# Editing a nanobody against a Geomonas sulfurtransferase

The target is a sulfurtransferase from Geomonas, or possibly one domain of it: MEPKELLERMKRNKGPVIVDVRTGLEFRRGHICGAHHAPTWKIFLGLAKLPADRGTELVVTCEHGPRAQITQKILHSRGYHNVTLLSGHMAGWRRSGMPVVK

The starting nanobody, numbered sequentially along its chain, is: EVQLLESGGGLVQAGDSLRLSCAASGRTSGIAGMGWFRQAPGKEREFVAAISVDDGDTYYADSVKGRFTISRDNAKNTVYLQMNSLKPEDTAIYYCAAMHETLDSSGGRWRPTLYWGQGTQVTVSS

The predicted pose of the binder on its target:
Amino acid sequence: MEPKELLERMKRNKGPVIVDVRTGLEFRRGHICGAHHAPTWKIFLGLAKLPADRGTELVVTCEHGPRAQITQKILHSRGYHNVTLLSGHMAGWRRSGMPVVK
Amino acid sequence: EVQLLESGGGLVQAGDSLRLSCAASGRTSGIAGMGWFRQAPGKEREFVAAISVDDGDTYYADSVKGRFTISRDNAKNTVYLQMNSLKPEDTAIYYCAAMHETLDSSGGRWRPTLYWGQGTQVTVSS
Repeated sequence: MEPKELLERMKRNKGPVIVDVRTGLEFRRGHICGAHHAPTWKIFLGLAKLPADRGTELVVTCEHGPRAQITQKILHSRGYHNVTLLSGHMAGWRRSGMPVVK
Repeated sequence: EVQLLESGGGLVQAGDSLRLSCAASGRTSGIAGMGWFRQAPGKEREFVAAISVDDGDTYYADSVKGRFTISRDNAKNTVYLQMNSLKPEDTAIYYCAAMHETLDSSGGRWRPTLYWGQGTQVTVSS
């Protein structure tokens, strides 16, 4: 999903659930408004709180891509079949001048 | 490599308390989370508690919430599990776990690693 598309859908209150799999430190330094923080160690251990509806549209982001790619595979194996990645992840989001919150 | 050493297990009576310790050594700078799992005879290993190294957030299994407290001493890379109001069903081998995590690198691979201790026995008699 492209950053501009995500931002427009958020403005219309029609955005997906945003899953940020970065570390707690990375997340606190700035994240997409409304993003759900689910660092990879919680994903791996099954400790992350994800929507019970496995059809829920999820957009997964990390800083540069690799963590989000592995997360997508894990979530797919757990029955989450509507999972896409944020193009460019958080590095790309910031380069595009997109808004972040604390 | 990360090595985990548990201590503090033992035999106690129902209603008693115990405090488990887990000291991490070796390549500890990449540890993102630490916690405890347990395994009773004939059962699968189950989650007990975890603490985030970065922000101190804590997580508990419903079966121990309100009775067990996880804490961490950052200076010593040590986590503790304070177990109060122990029940016979808490009887298990308790394993310390550490999730070693690295940040993404440009063009690089991400490789999560989970380390386990050898376990410490906790036995709660009725």

Nothing here was measured in a laboratory; every structure and every effect on binding is a model's prediction.

## CDR3 against the target's helices

The starting design is our first template. In its CDR3, W110 lies against target T40, F44, P66, R67 and I70. Is W110->S expected to increase affinity? No, a decrease is expected. The model cannot place the serine with confidence, and so small a side chain probably cannot replace the broad indole ring.

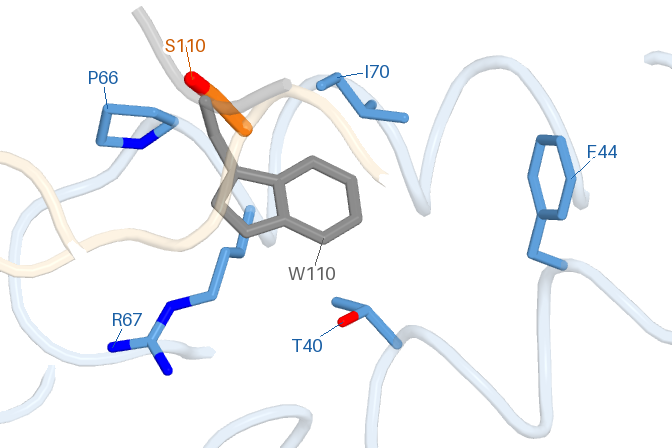
W110->S near target T40, F44, P66, R67 and I70, with the old side chain gray, the new one orange and target residues blue. Here and below, any dashes link polar atoms that lie close in one sampled model; a bond that most other predictions lack is treated as absent in the text.

Nearby, binder P112 rests on target F44. Is it true that P112->F would impair recognition? True, the model predicts poorer recognition. Phenylalanine reaches target T40, F44 and I70, but binder D104 loses its hydrogen bond to target H64 and its packing on H64 and R67. The ring may be bulky enough to displace the loop.

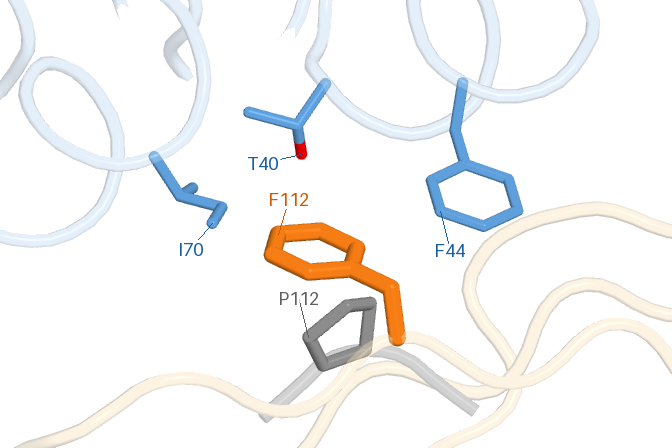
P112->F with target T40, F44 and I70.

## CDR1 and CDR2 near target W41 and R28

Binder G33, in CDR1, only grazes target W41. Is predicted binding better after G33->A, or not? Better, yes, and this design becomes the template. The added methyl group meets W41, plausibly filling a small gap. The pose also shifts: binder D54 gains a hydrogen bond to target T23 and binder D57 a salt bridge to target K42, while binder A32 leaves W41 and D104 leaves target H64.

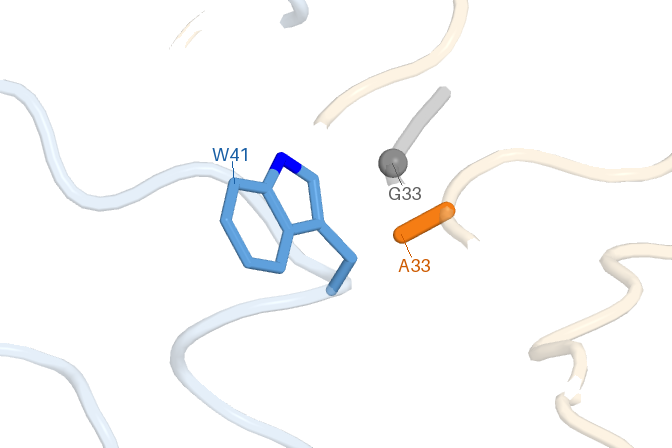
G33->A with target W41.

In CDR2, binder D55 lies against target R28 and forms a salt bridge with it. Does D55->H damage predicted binding? It does, severely. The histidine has no reliably modelled position. Being larger and mostly uncharged, it is probably a poor partner for arginine here.

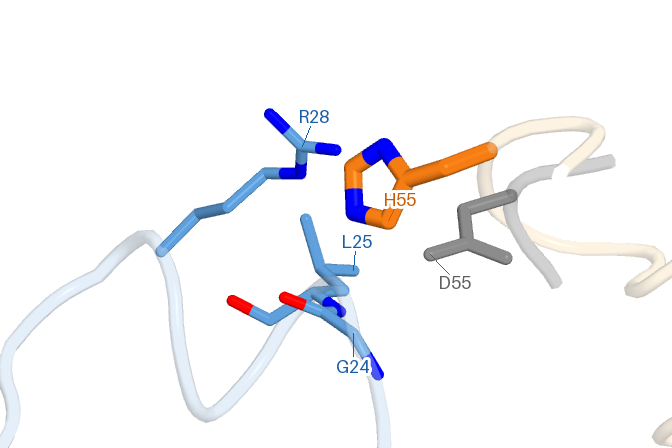
D55->H with target G24, L25 and R28.

## Along CDR3 and CDR2

Binder G108, in CDR3, just brushes target P66. Would G108->N hurt how the binder sticks? No, the model suggests no real effect, and the template stays. Asparagine makes equally little contact with P66, so this position seems peripheral.

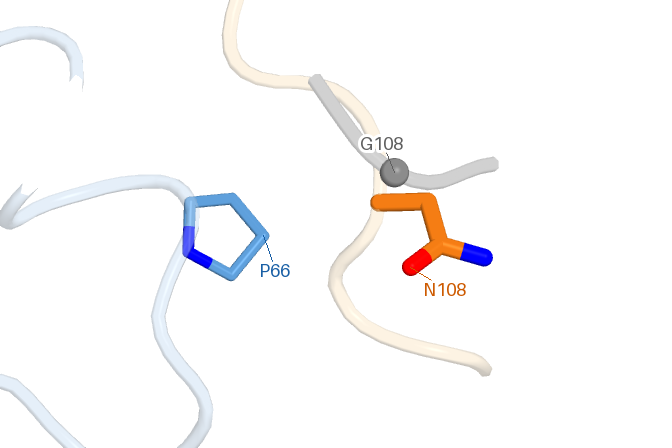
G108->N with target P66.

Also in CDR3, binder E101 hydrogen-bonds to target T40. Is E101->L expected to raise affinity? No, it is expected to lower it. Leucine cannot form that bond and only skims target I70. Binder D54 also loses its hold on target G24 and L25, suggesting that the disturbance spreads to CDR2.

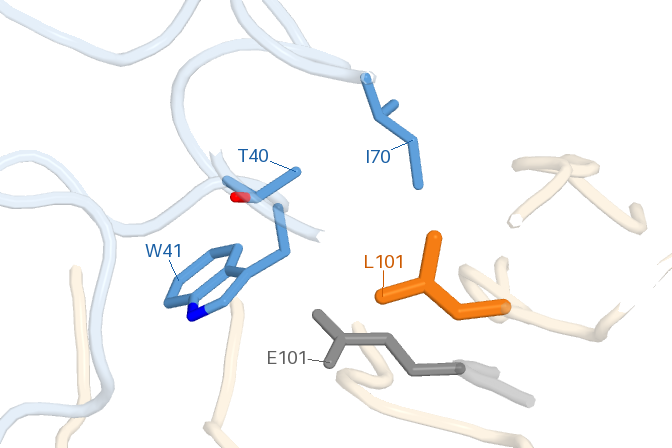
E101->L with target T40, W41 and I70.

Binder D54 hydrogen-bonds to target T23 and the backbone of G24 and L25, and also leans on L25. Is it true that D54->E would impair recognition? True, according to the model. Glutamate keeps the T23 bond and touches T23 and L25, but the backbone bonds vanish. Aspartate seems to have just the reach to accept hydrogen bonds from the first turn of this helix.

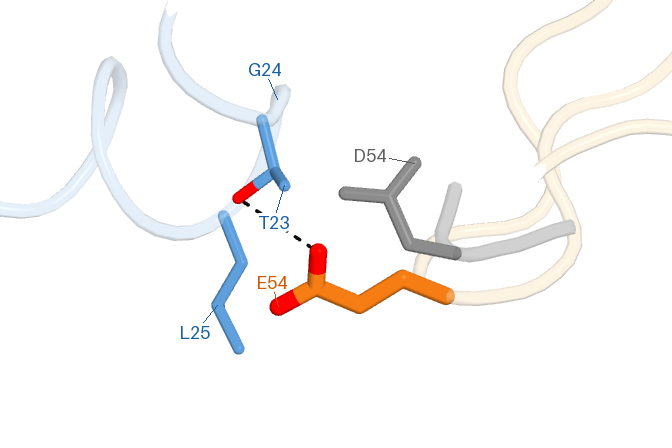
D54->E with target T23, G24 and L25.

In the current template, binder W110 covers target T40, P66, R67 and I70. Is modelled binding better after W110->D, or not? It is worse. Aspartate hardly reaches P66 and I70 and forms no salt bridge with R67, while binder P112 moves from target F44 to I70. This patch appears to need a broad nonpolar partner.

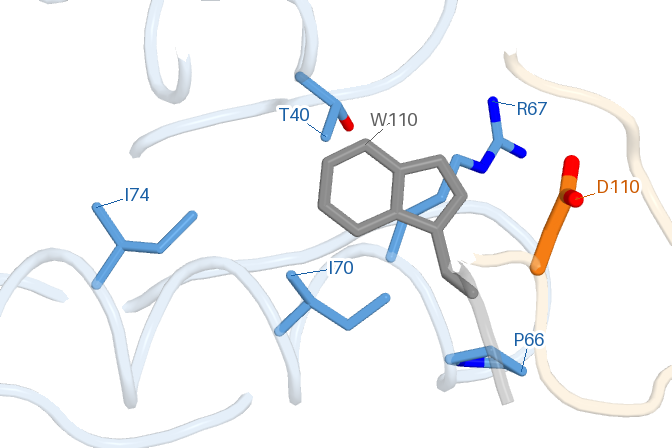
W110->D with target T40, P66, R67, I70 and I74.

Round 9 returns to binder E101 and its hydrogen bond with target T40. Does E101->Y damage binding? It does; predicted binding suffers. Tyrosine sits against T40 without bonding to it, and binder D54 loses its hydrogen bonds to target T23, G24 and L25. Like leucine, it seems to unsettle CDR2 while giving up a polar contact.

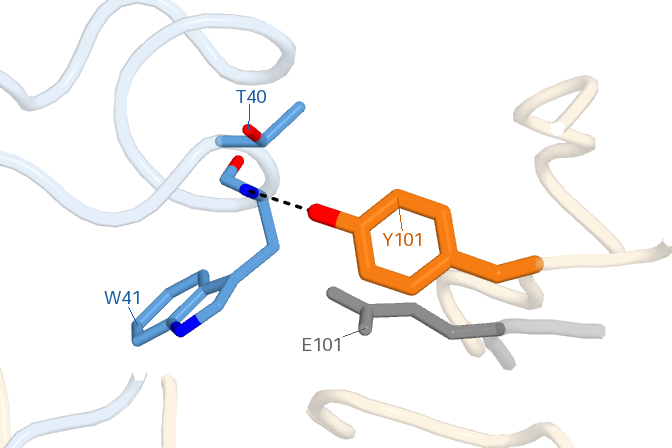
E101->Y with target T40 and W41.

## Around target W41

Binder S52, in CDR2, sits against target W41. Would S52->P hurt how the binder sticks? Yes, it is predicted to hurt. Proline still touches W41, but the salt bridge from binder D57 to target K42 disappears. Proline's rigid backbone may reshape the loop, though the contacts do not settle the cause.

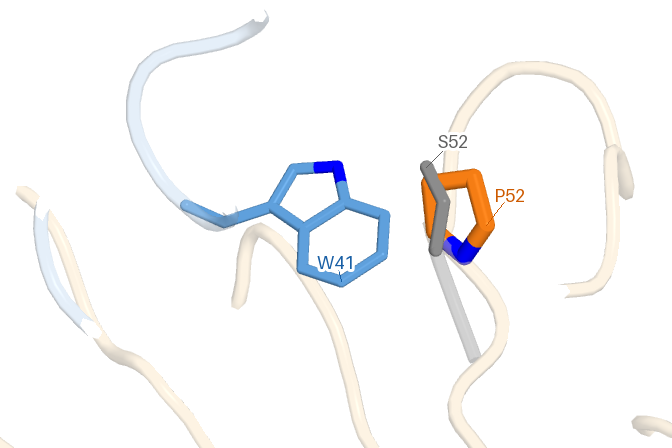
S52->P with target W41.

Binder A33, introduced in round 3, also touches target W41. Is A33->L expected to increase affinity? No, a large decrease is expected. Leucine keeps that contact, but binder S52 loses it, and binder D54 loses its bonds to target T23 and G24. New contacts elsewhere, such as binder F37 on target L45, do not compensate. The gap probably accommodates a methyl group and little more.

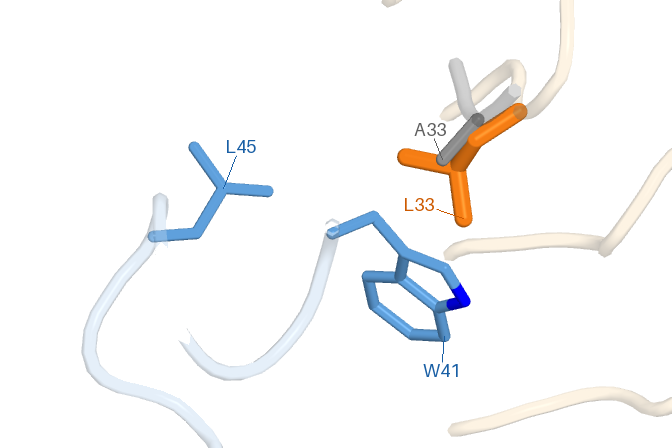
A33->L with target W41 and L45.

## The CDR2 aspartates

Binder D54 holds target T23, G24 and L25 through hydrogen bonds. Is it true that D54->I would impair recognition? True, impairment is predicted. Isoleucine lies against T23 but has no polar group to offer the helix, which likely explains the decline. The salt bridges also rearrange: binder D55 releases target R28, and binder D57 switches to it from target K42.

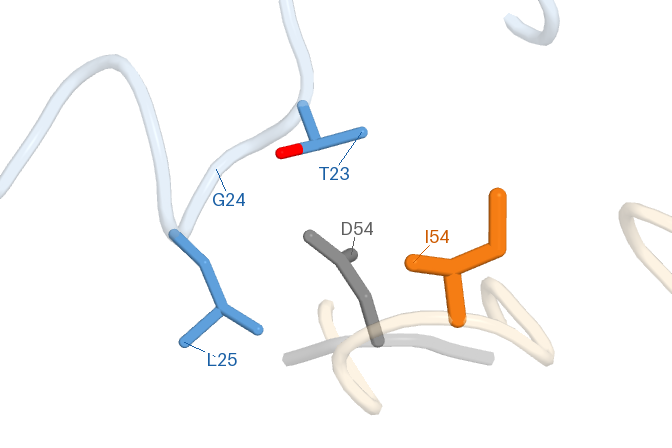
D54->I with target T23, G24 and L25.

Next door, binder D55 pairs with target R28. Is predicted binding better after D55->S, or not? No, it is worse. Serine settles against target G24 instead, and binder D57 loses its salt bridge to target K42. A small polar group apparently cannot stand in for the charge.

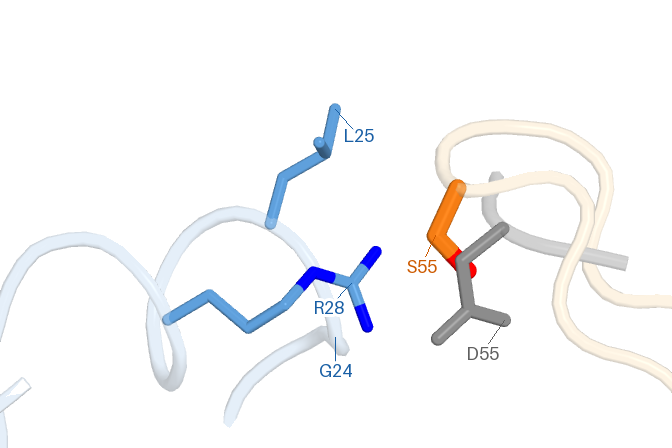
D55->S with target G24, L25 and R28.

Asparagine has nearly the shape of the aspartate that binder position 55 presents to target R28. Does D55->N damage binding? It does, in the model. The neutral amide makes only glancing contact with target G24 and R28, and lost contacts elsewhere include binder D54's bond to target T23. Together with histidine and serine, this points to the negative charge as what matters.

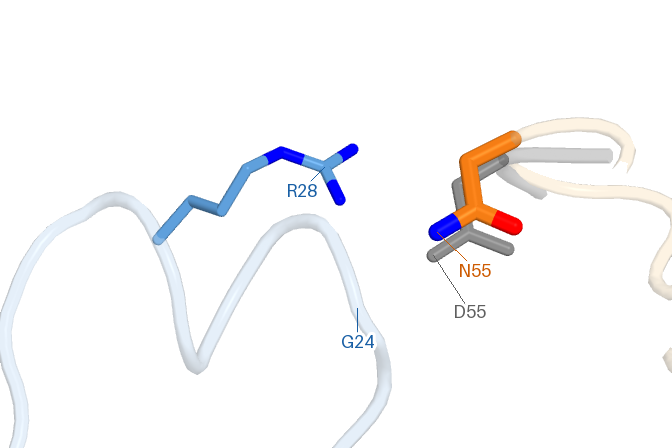
D55->N with target G24 and R28.

## Nonpolar positions in CDR3 and CDR2

Binder P112 still rests on target F44. Would P112->V hurt how the binder sticks? No, it is predicted to help a great deal, and this design becomes the template. Valine keeps the F44 contact. Binder M99 now reaches target L45, binder L103 reaches target P66, and binder E101 bonds to the backbone of target W41, although binder W110 leaves target T40. Valine may free the loop from proline's constraint without the bulk of phenylalanine.

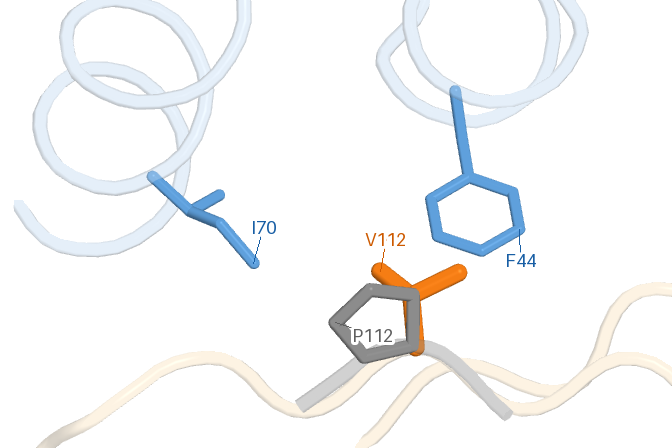
P112->V with target F44 and I70.

Binder W110 now lies on target P66, R67 and I70. Is W110->S expected to increase affinity in this template? No, a large decrease is expected. Serine touches P66 and I70 but not R67, and binder E101 loses its hydrogen bonds to target T40 and W41. The tryptophan may both cover its own patch and brace the rest of CDR3.

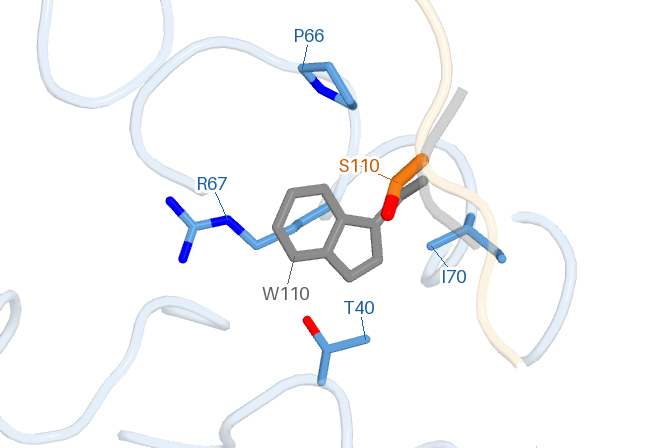
W110->S with target T40, P66, R67 and I70.

Binder V53, in CDR2, has no consistent contact with the target. Is it true that V53->W would impair recognition? Not true; predicted recognition holds about steady, and the template stays. Tryptophan finds no lasting contact either, so it probably points away from the interface. Binder E101 still touches target T40, though without its hydrogen bond.

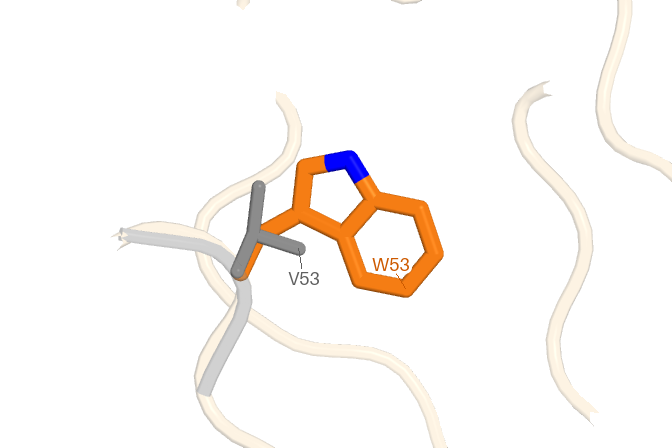
V53->W, with no target residue close enough to be drawn.

## What this target wants from a binder

The best design carries G33->A + P112->V. It is predicted to bind far better than the start, with moderate confidence in the modelled interface.

Its sequence is: EVQLLESGGGLVQAGDSLRLSCAASGRTSGIAAMGWFRQAPGKEREFVAAISVDDGDTYYADSVKGRFTISRDNAKNTVYLQMNSLKPEDTAIYYCAAMHETLDSSGGRWRVTLYWGQGTQVTVSS

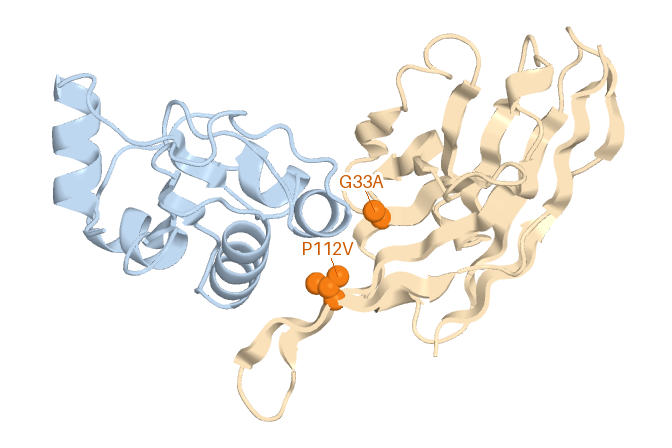
The whole final complex, with the target pale blue, the binder pale orange and side chains that differ from the start as orange spheres.

The predictions favor a close fit around target W41 and F44. Binder A33, A50, S52, Y59 and M99 surround W41, while M99 and V112 meet F44. Position 33 does best with alanine, and position 112 with compact, nonpolar valine. Over target P66, R67 and I70, the predictions favor keeping the large aromatic side chain of binder W110.

For the polar contacts, they favor a short acidic side chain at binder 54 for target T23, G24 and L25, and a negative charge at binder 55 for target R28. At binder 101, beside target T40 and W41, glutamate does better than leucine or tyrosine, although round 17 suggests that its T40 bond alone is not decisive.

The predictions argue against extra bulk at binder 33 and 112, proline at 52, lengthening or neutralizing D54, neutralizing D55, and shrinking W110. Binder positions 53 and 108 tolerate the edits tried, with no clear gain.